How does a protein grip a surface that is greasy in some places and polar right beside them? The target here, a carrier domain-containing protein from Actinomycetes, poses that problem. Its site mixes leucine, valine and isoleucine side chains with hydroxyl groups, lysines and acidic loops, and covering a polar group costs energy unless something replaces the water around it.

The target sequence: MTRSPEISQAIFEDVKAVVVVTLDIEDQADDLGPETGLYGNLPELDSLTVVKLIVALQKRFGIEIEIVGDTFDTLGRLAAFVESKVR

The starting design, a 93-residue minibinder: PTVRIKFVLIERKGGKEKRRETVVEYTEDDVTLIAMSYLRDLAREKGIEVKESYTLEELVNPIIGLAAYLARKFAKKLGIDEVELKYEYEINN

Backbone model:
Amino acid sequence: MTRSPEISQAIFEDVKAVVVVTLDIEDQADDLGPETGLYGNLPELDSLTVVKLIVALQKRFGIEIEIVGDTFDTLGRLAAFVESKVR
Amino acid sequence: PTVRIKFVLIERKGGKEKRRETVVEYTEDDVTLIAMSYLRDLAREKGIEVKESYTLEELVNPIIGLAAYLARKFAKKLGIDEVELKYEYEINN
Repeated sequence: MTRSPEISQAIFEDVKAVVVVTLDIEDQADDLGPETGLYGNLPELDSLTVVKLIVALQKRFGIEIEIVGDTFDTLGRLAAFVESKVR
Repeated sequence: PTVRIKFVLIERKGGKEKRRETVVEYTEDDVTLIAMSYLRDLAREKGIEVKESYTLEELVNPIIGLAAYLARKFAKKLGIDEVELKYEYEINN
């Protein structure tokens, strides 16, 4: 029912890693947290790079991303979505 | 097989124009994964029909549609007045 903090943290770090590599912002990695806004808040994430990010996430985790929703509101929401699909 | 798509995103706000280009290259598996995900989203949201299978070329349109959808969504959030998405693609066997 409730995900454990350690499992959630591992998924969060994996998702963050994909994001920073895809957007080429590894130097900002320490500034990104669960509350970090994604689309509209990261200048590196735009309508073109988010498509690249979706592909990268789907390949990394073997999942189908829900695109027509609010999955990309924050990094934490994205990670929670990924966790819900790999479980 | 691979698909290479060049996107040109043109955004206009307050009489100013911003142009961005990117090239994205997909394997057949990548194209299938993202295009089918988007088509299934649309089926849930708008009741469109989704076929059992598509050719690689047929799957380019859903990817373009996804990019256009996202461009409009970001434009609305950021207060951008107009958005135009241009594209070229090639399929390499």

The binder meets the site with two helices and the strands of a sheet. Every structure here is computed, and every verdict on binding comes from rating a predicted interface, with nothing measured. Each candidate makes one or more substitutions in the best design so far and is compared with it.

What happens when L9A shortens a leucine on the binder's first strand?

Result: The prediction is essentially unchanged. The leucine only grazes target S47 and L48, and the alanine sits against L48, so a long side chain seems unnecessary here. The starting design stays in place.

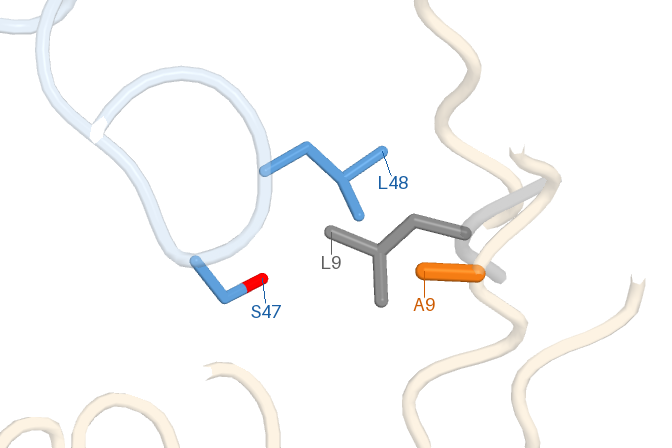
L9A beside target S47 and L48, with the old side chain in gray, the new one in orange and target residues in blue. Throughout, dashed lines are the polar contacts of just the one model drawn; only those that persist from model to model count as bonds in the text.

How does the binder fare with T22Q on its second strand and Y69V on its second helix?

Result: The pair is predicted to be harmless, with no gain. Glutamine rests on target L48 as threonine did. Valine gives up the tyrosine's contact with target V68, and binder E45 also leaves that residue.

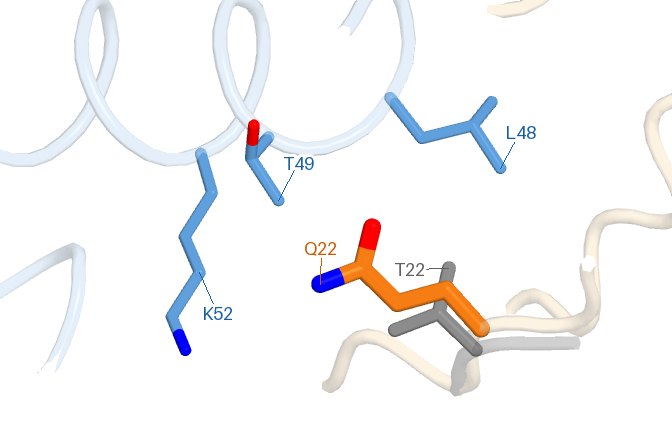
T22Q, shown with target L48, T49 and K52.

What does Y69M do on its own?

Result: The modelled interface holds level. Methionine only brushes target I67, and binder positions 69 and 45 again lose their packing against target V68. Those contacts appear dispensable.

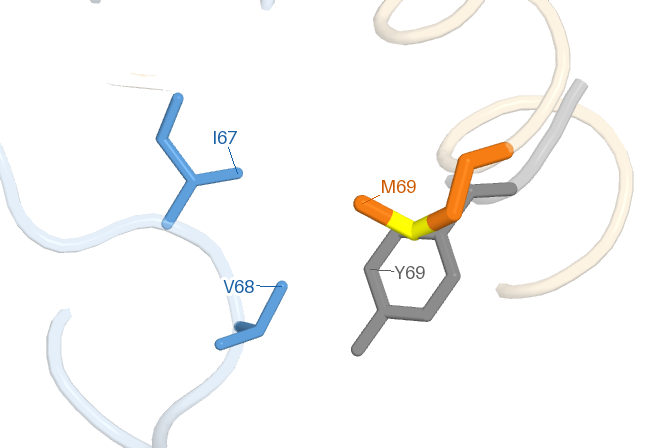
Y69M near target I67 and V68.

What comes of combining I34V on the first helix with K73M on the second?

Result: There is no clear predicted gain or loss. Valine keeps the isoleucine's contacts with target I54 and V55. Methionine loses the lysine's packing against target Y39 and its hydrogen bond to the backbone of target G69, which it now just skims.

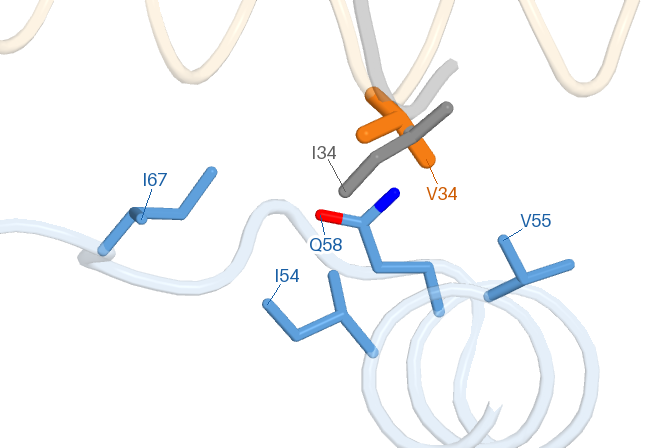
I34V among target I54, V55, Q58 and I67.

How about I63V and Y69H, both on the second helix?

Result: This candidate ties with the start in the prediction. Binder I63 has no consistent partner, and valine there makes only glancing contact with target V51. Histidine keeps just a trace of the tyrosine's contact with target V68.

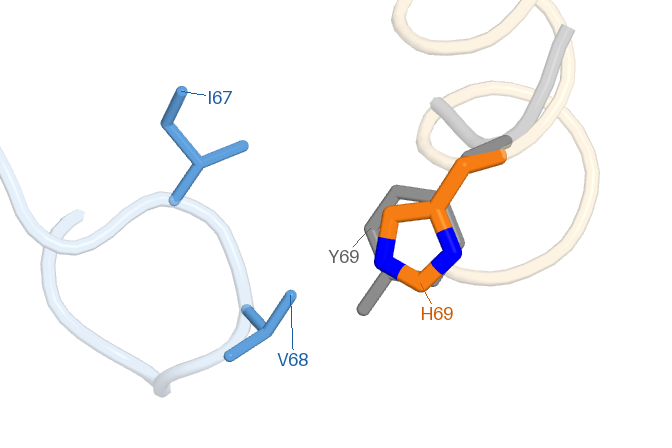
Y69H alongside target I67 and V68.

What follows from L70D on the second helix together with L85Q on the third strand?

Result: The design is predicted to bind more weakly. Binder L70 had rested on target V50, with L85 lightly touching target L48. The new candidate cannot be placed reliably on the target, so its contacts are unknown. Burying an aspartate's charge against valine would be costly, and either polar replacement could disturb the binder's core, but their effects cannot be separated.

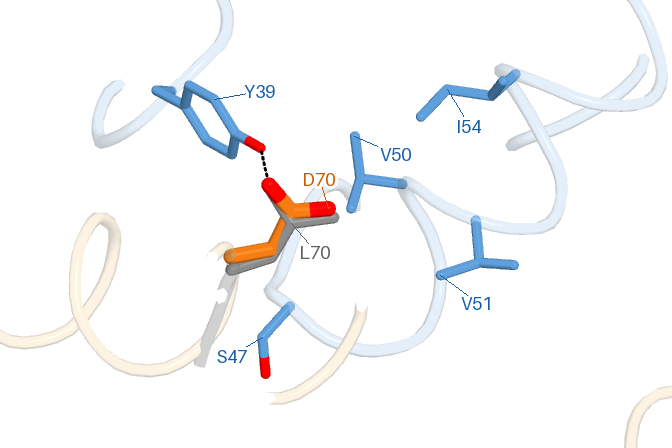
L70D, shown with target Y39, S47, V50, V51 and I54.

What if K73F puts an aromatic ring on the second helix?

Result: Predicted binding stays much the same. Phenylalanine keeps the contact with target Y39 but cannot make the lysine's hydrogen bond to the backbone of target G69. As with K73M, that bond seems to matter little.

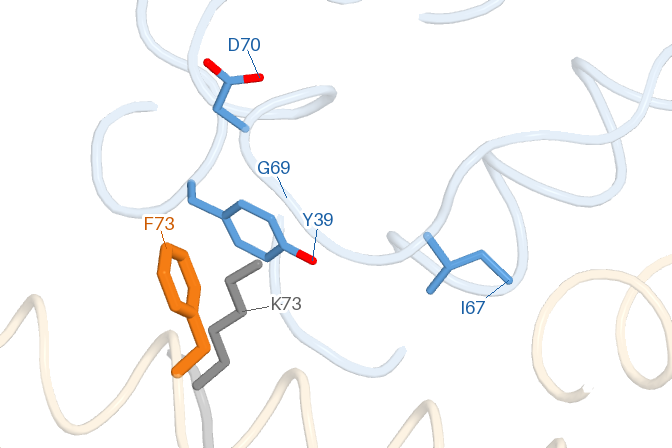
K73F near target Y39, I67, G69 and D70.

What does F7Q, exchanging a ring for an amide on the first strand, do?

Result: The modelled interface improves greatly, and this becomes the best design so far. Phenylalanine simply lay against target L48, whereas glutamine keeps that contact and adds a hydrogen bond to target S47. Giving the serine a polar partner plausibly explains the gain, though the pose also shifts. Binder I5 reaches target L48, and binder R20 trades its salt bridge with target D46 for packing and a backbone hydrogen bond at target P43. Binder Y26 loses contact with target V55.

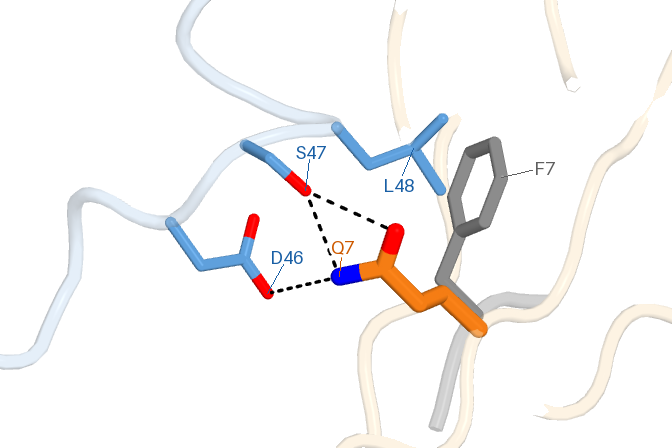
F7Q with target D46, S47 and L48, the old binder overlaid on the new pose.

With Q7 in the binder, what is the effect of I63V alone?

Result: It comes out ahead in the prediction and is carried forward. Both isoleucine and valine merely graze target V51, so the contacts do not explain the gain. The earlier tie involving I63V included Y69H and lacked F7Q, and either difference could matter.

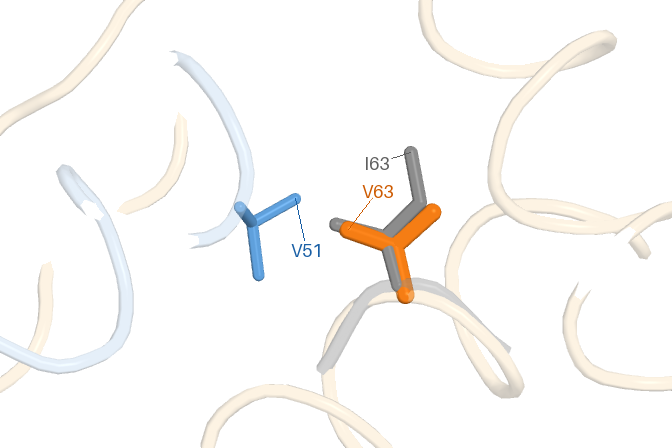
I63V next to target V51.

How does I34V fare by itself in this design?

Result: It brings a predicted loss, so isoleucine stays. Both side chains contact target V51, I54 and V55. Elsewhere the first helix gains contacts, while binder Y26 loses target K52 and binder L78 loses target Y39. Valine, one carbon smaller, may fill this hydrophobic patch less well in the current pose, although it was tolerated alongside K73M in the starting design.

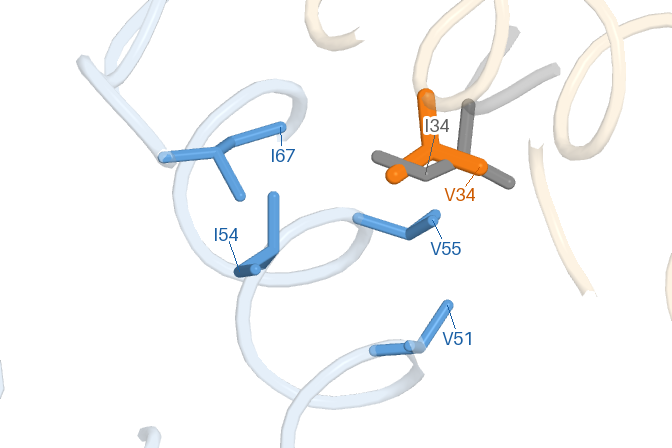
I34V, shown with target V51, I54, V55 and I67.

What happens with Y26F on the second strand and D41Q on the first helix?

Result: The candidate is predicted to bind more tightly, and both substitutions are kept. Phenylalanine gives up the tyrosine's hydrogen bond to the backbone of target L48, but nestles against that residue while retaining target V51 and K52. Binder D41 had placed a negative charge near target E64. Neutral glutamine lies against target E66 and I67 and hydrogen bonds to the I67 backbone, while binder S37 gains a hydrogen bond to target Q58. Less repulsion and better nonpolar packing are both plausible causes, and neither substitution can take sole credit.

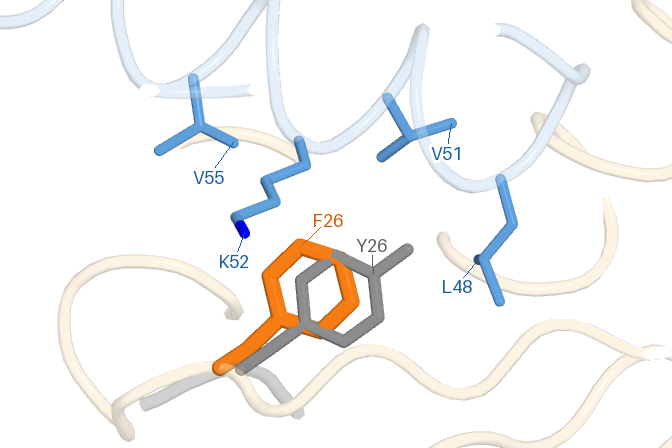
Y26F among target L48, V51, K52 and V55.

What is the effect of L78V at the end of the second helix?

Result: The prediction hardly moves. Leucine covers target Y39 and G40, while the shorter valine has no lasting target contact. This edge of the interface seems to contribute little, and the best design so far stands.

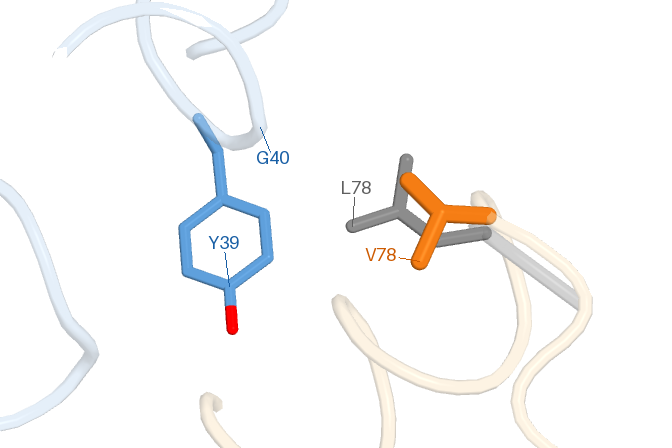
L78V beside target Y39 and G40.

What does shortening an acidic side chain on the first helix with E45D do?

Result: The substitution is neutral in the prediction. Glutamate sits near the like charge of target E66, and aspartate has no regular contact with the target. Any repulsion relieved is probably weak, perhaps because water screens it.

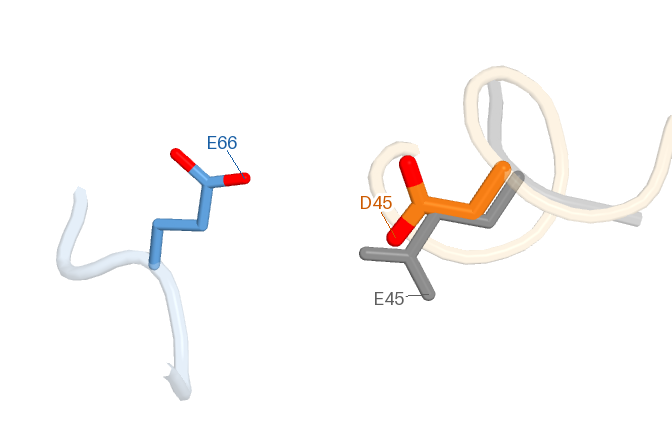
E45D near target E66.

How does the first strand respond to I5F?

Result: The modelled interface neither improves nor deteriorates. The ring leans on target L48 just as isoleucine does, while binder F26 swaps target L48 for V55. The extra bulk seems only to redistribute the packing.

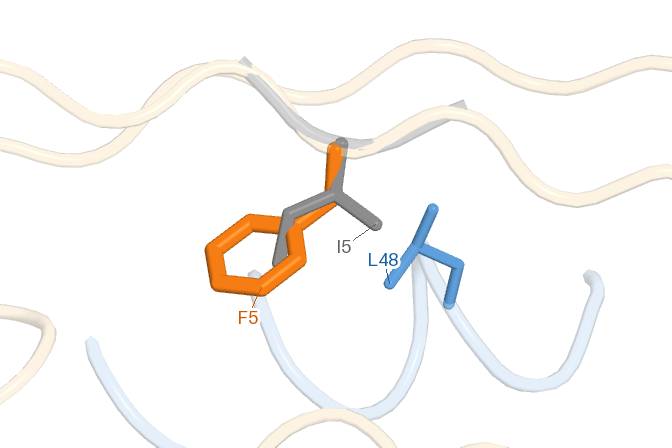
I5F next to target L48.

What if E45S removes a negative charge from the first helix?

Result: It is predicted to be harmless but no help. Serine makes no persistent target contact, ending the close approach to target E66. Binder R44 gains a salt bridge with target E64, while binder S37 loses its hydrogen bond to target Q58. Together with E45D, this suggests that the charge at binder position 45 matters little.

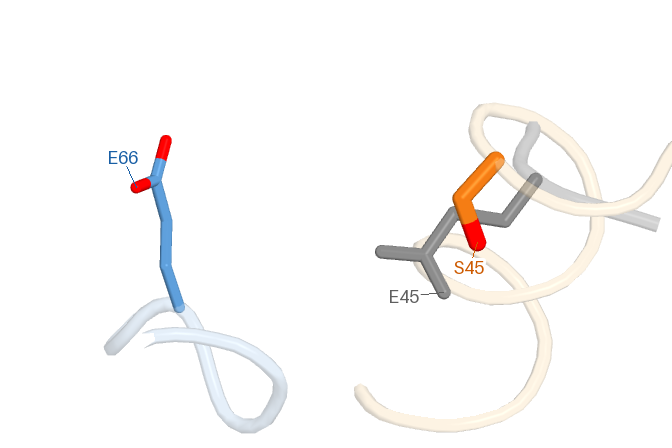
E45S, shown with target E66.

What comes of lengthening an acidic side chain on the first helix with D30E?

Result: Expected binding is about the same. Aspartate already touches target V55 and forms a salt bridge with target K59. Glutamate keeps both and adds a bridge to target K52. The cost of ordering flexible side chains and shedding their water may cancel the added attraction.

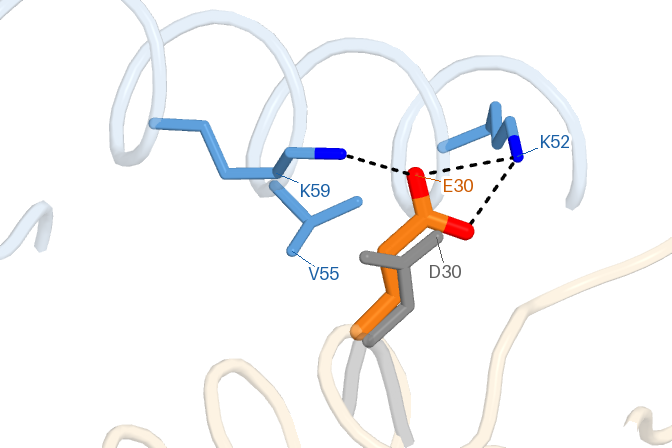
D30E among target K52, V55 and K59.

How does A67L on the second helix fare?

Result: The modelled interface deteriorates sharply. Alanine tucks against target L48, and its backbone hydrogen bonds to target S47. Leucine touches target L48 and V51, but that hydrogen bond disappears, as does the contact between binder L70 and target V50. The larger side chain probably wedges the helix away from the target.

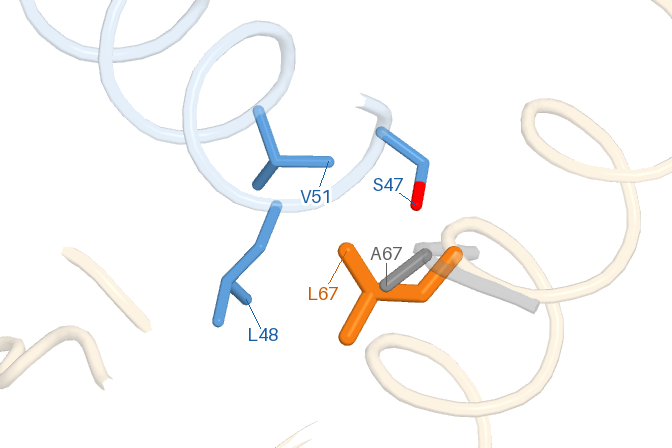
A67L beside target S47, L48 and V51.

What happens when Q41F places a ring on the first helix?

Result: The candidate draws level in the prediction and is not kept. Phenylalanine still lies against target I67, but loses the backbone hydrogen bond and the contact with target E66. Binder S37 also lets go of target Q58 and E64. Glutamine's hydrogen bond therefore looks replaceable, perhaps by nonpolar packing.

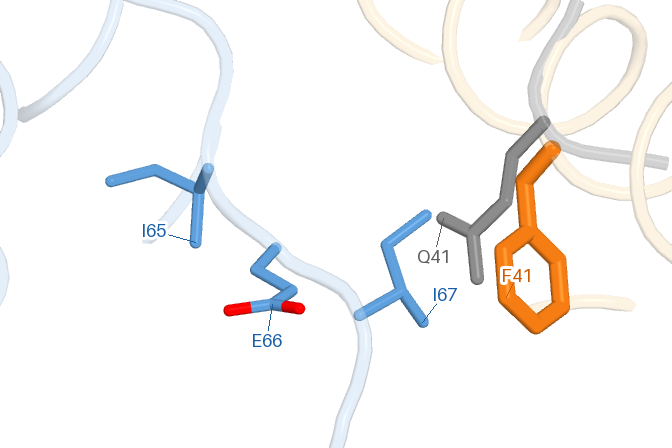
Q41F alongside target I65, E66 and I67.

The best design overall carries F7Q, Y26F, D41Q and I63V, and it comes out far ahead of the start, with a confidently predicted interface.

Its sequence: PTVRIKQVLIERKGGKEKRRETVVEFTEDDVTLIAMSYLRQLAREKGIEVKESYTLEELVNPVIGLAAYLARKFAKKLGIDEVELKYEYEINN

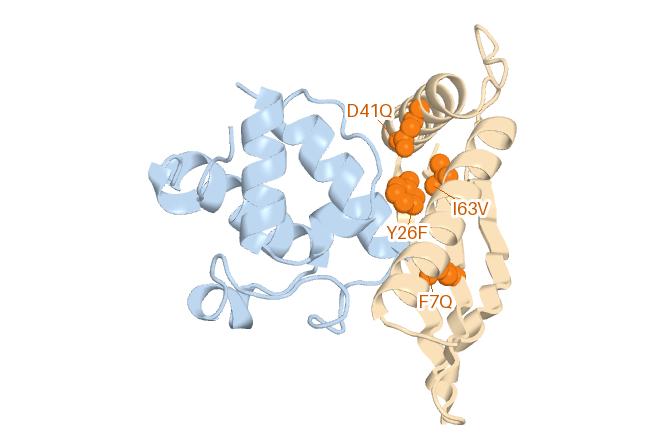
The whole final complex, with the target in pale blue, the binder in pale orange and side chains that differ from the start as orange spheres.

The predictions favor a binder that covers the target's hydrophobic surface from L48 to V55 while giving target S47 polar partners. The clearest preferences are glutamine at binder position 7, whose side chain hydrogen bonds to that serine, and a small alanine at 67, whose backbone does too. Around them, the favored binder has isoleucine at 34 against target V51, I54 and V55, and valine at 63 for reasons the contacts leave open. Leucine at binder position 70 covers target V50 and I67, though it was only varied together with position 85.

Phenylalanine at binder position 26 and glutamine at 41 are favored as a pair, and another uncharged residue, phenylalanine, serves about as well at 41 beside the target's acidic loop. Binder positions 5, 9, 22, 30, 45, 69, 73 and 78 tolerate the substitutions tried, and an added salt bridge brings no predicted gain. The predictions argue against bulk at binder position 67, trimming 34 in the final pose, and making the leucines at 70 and 85 charged or polar together.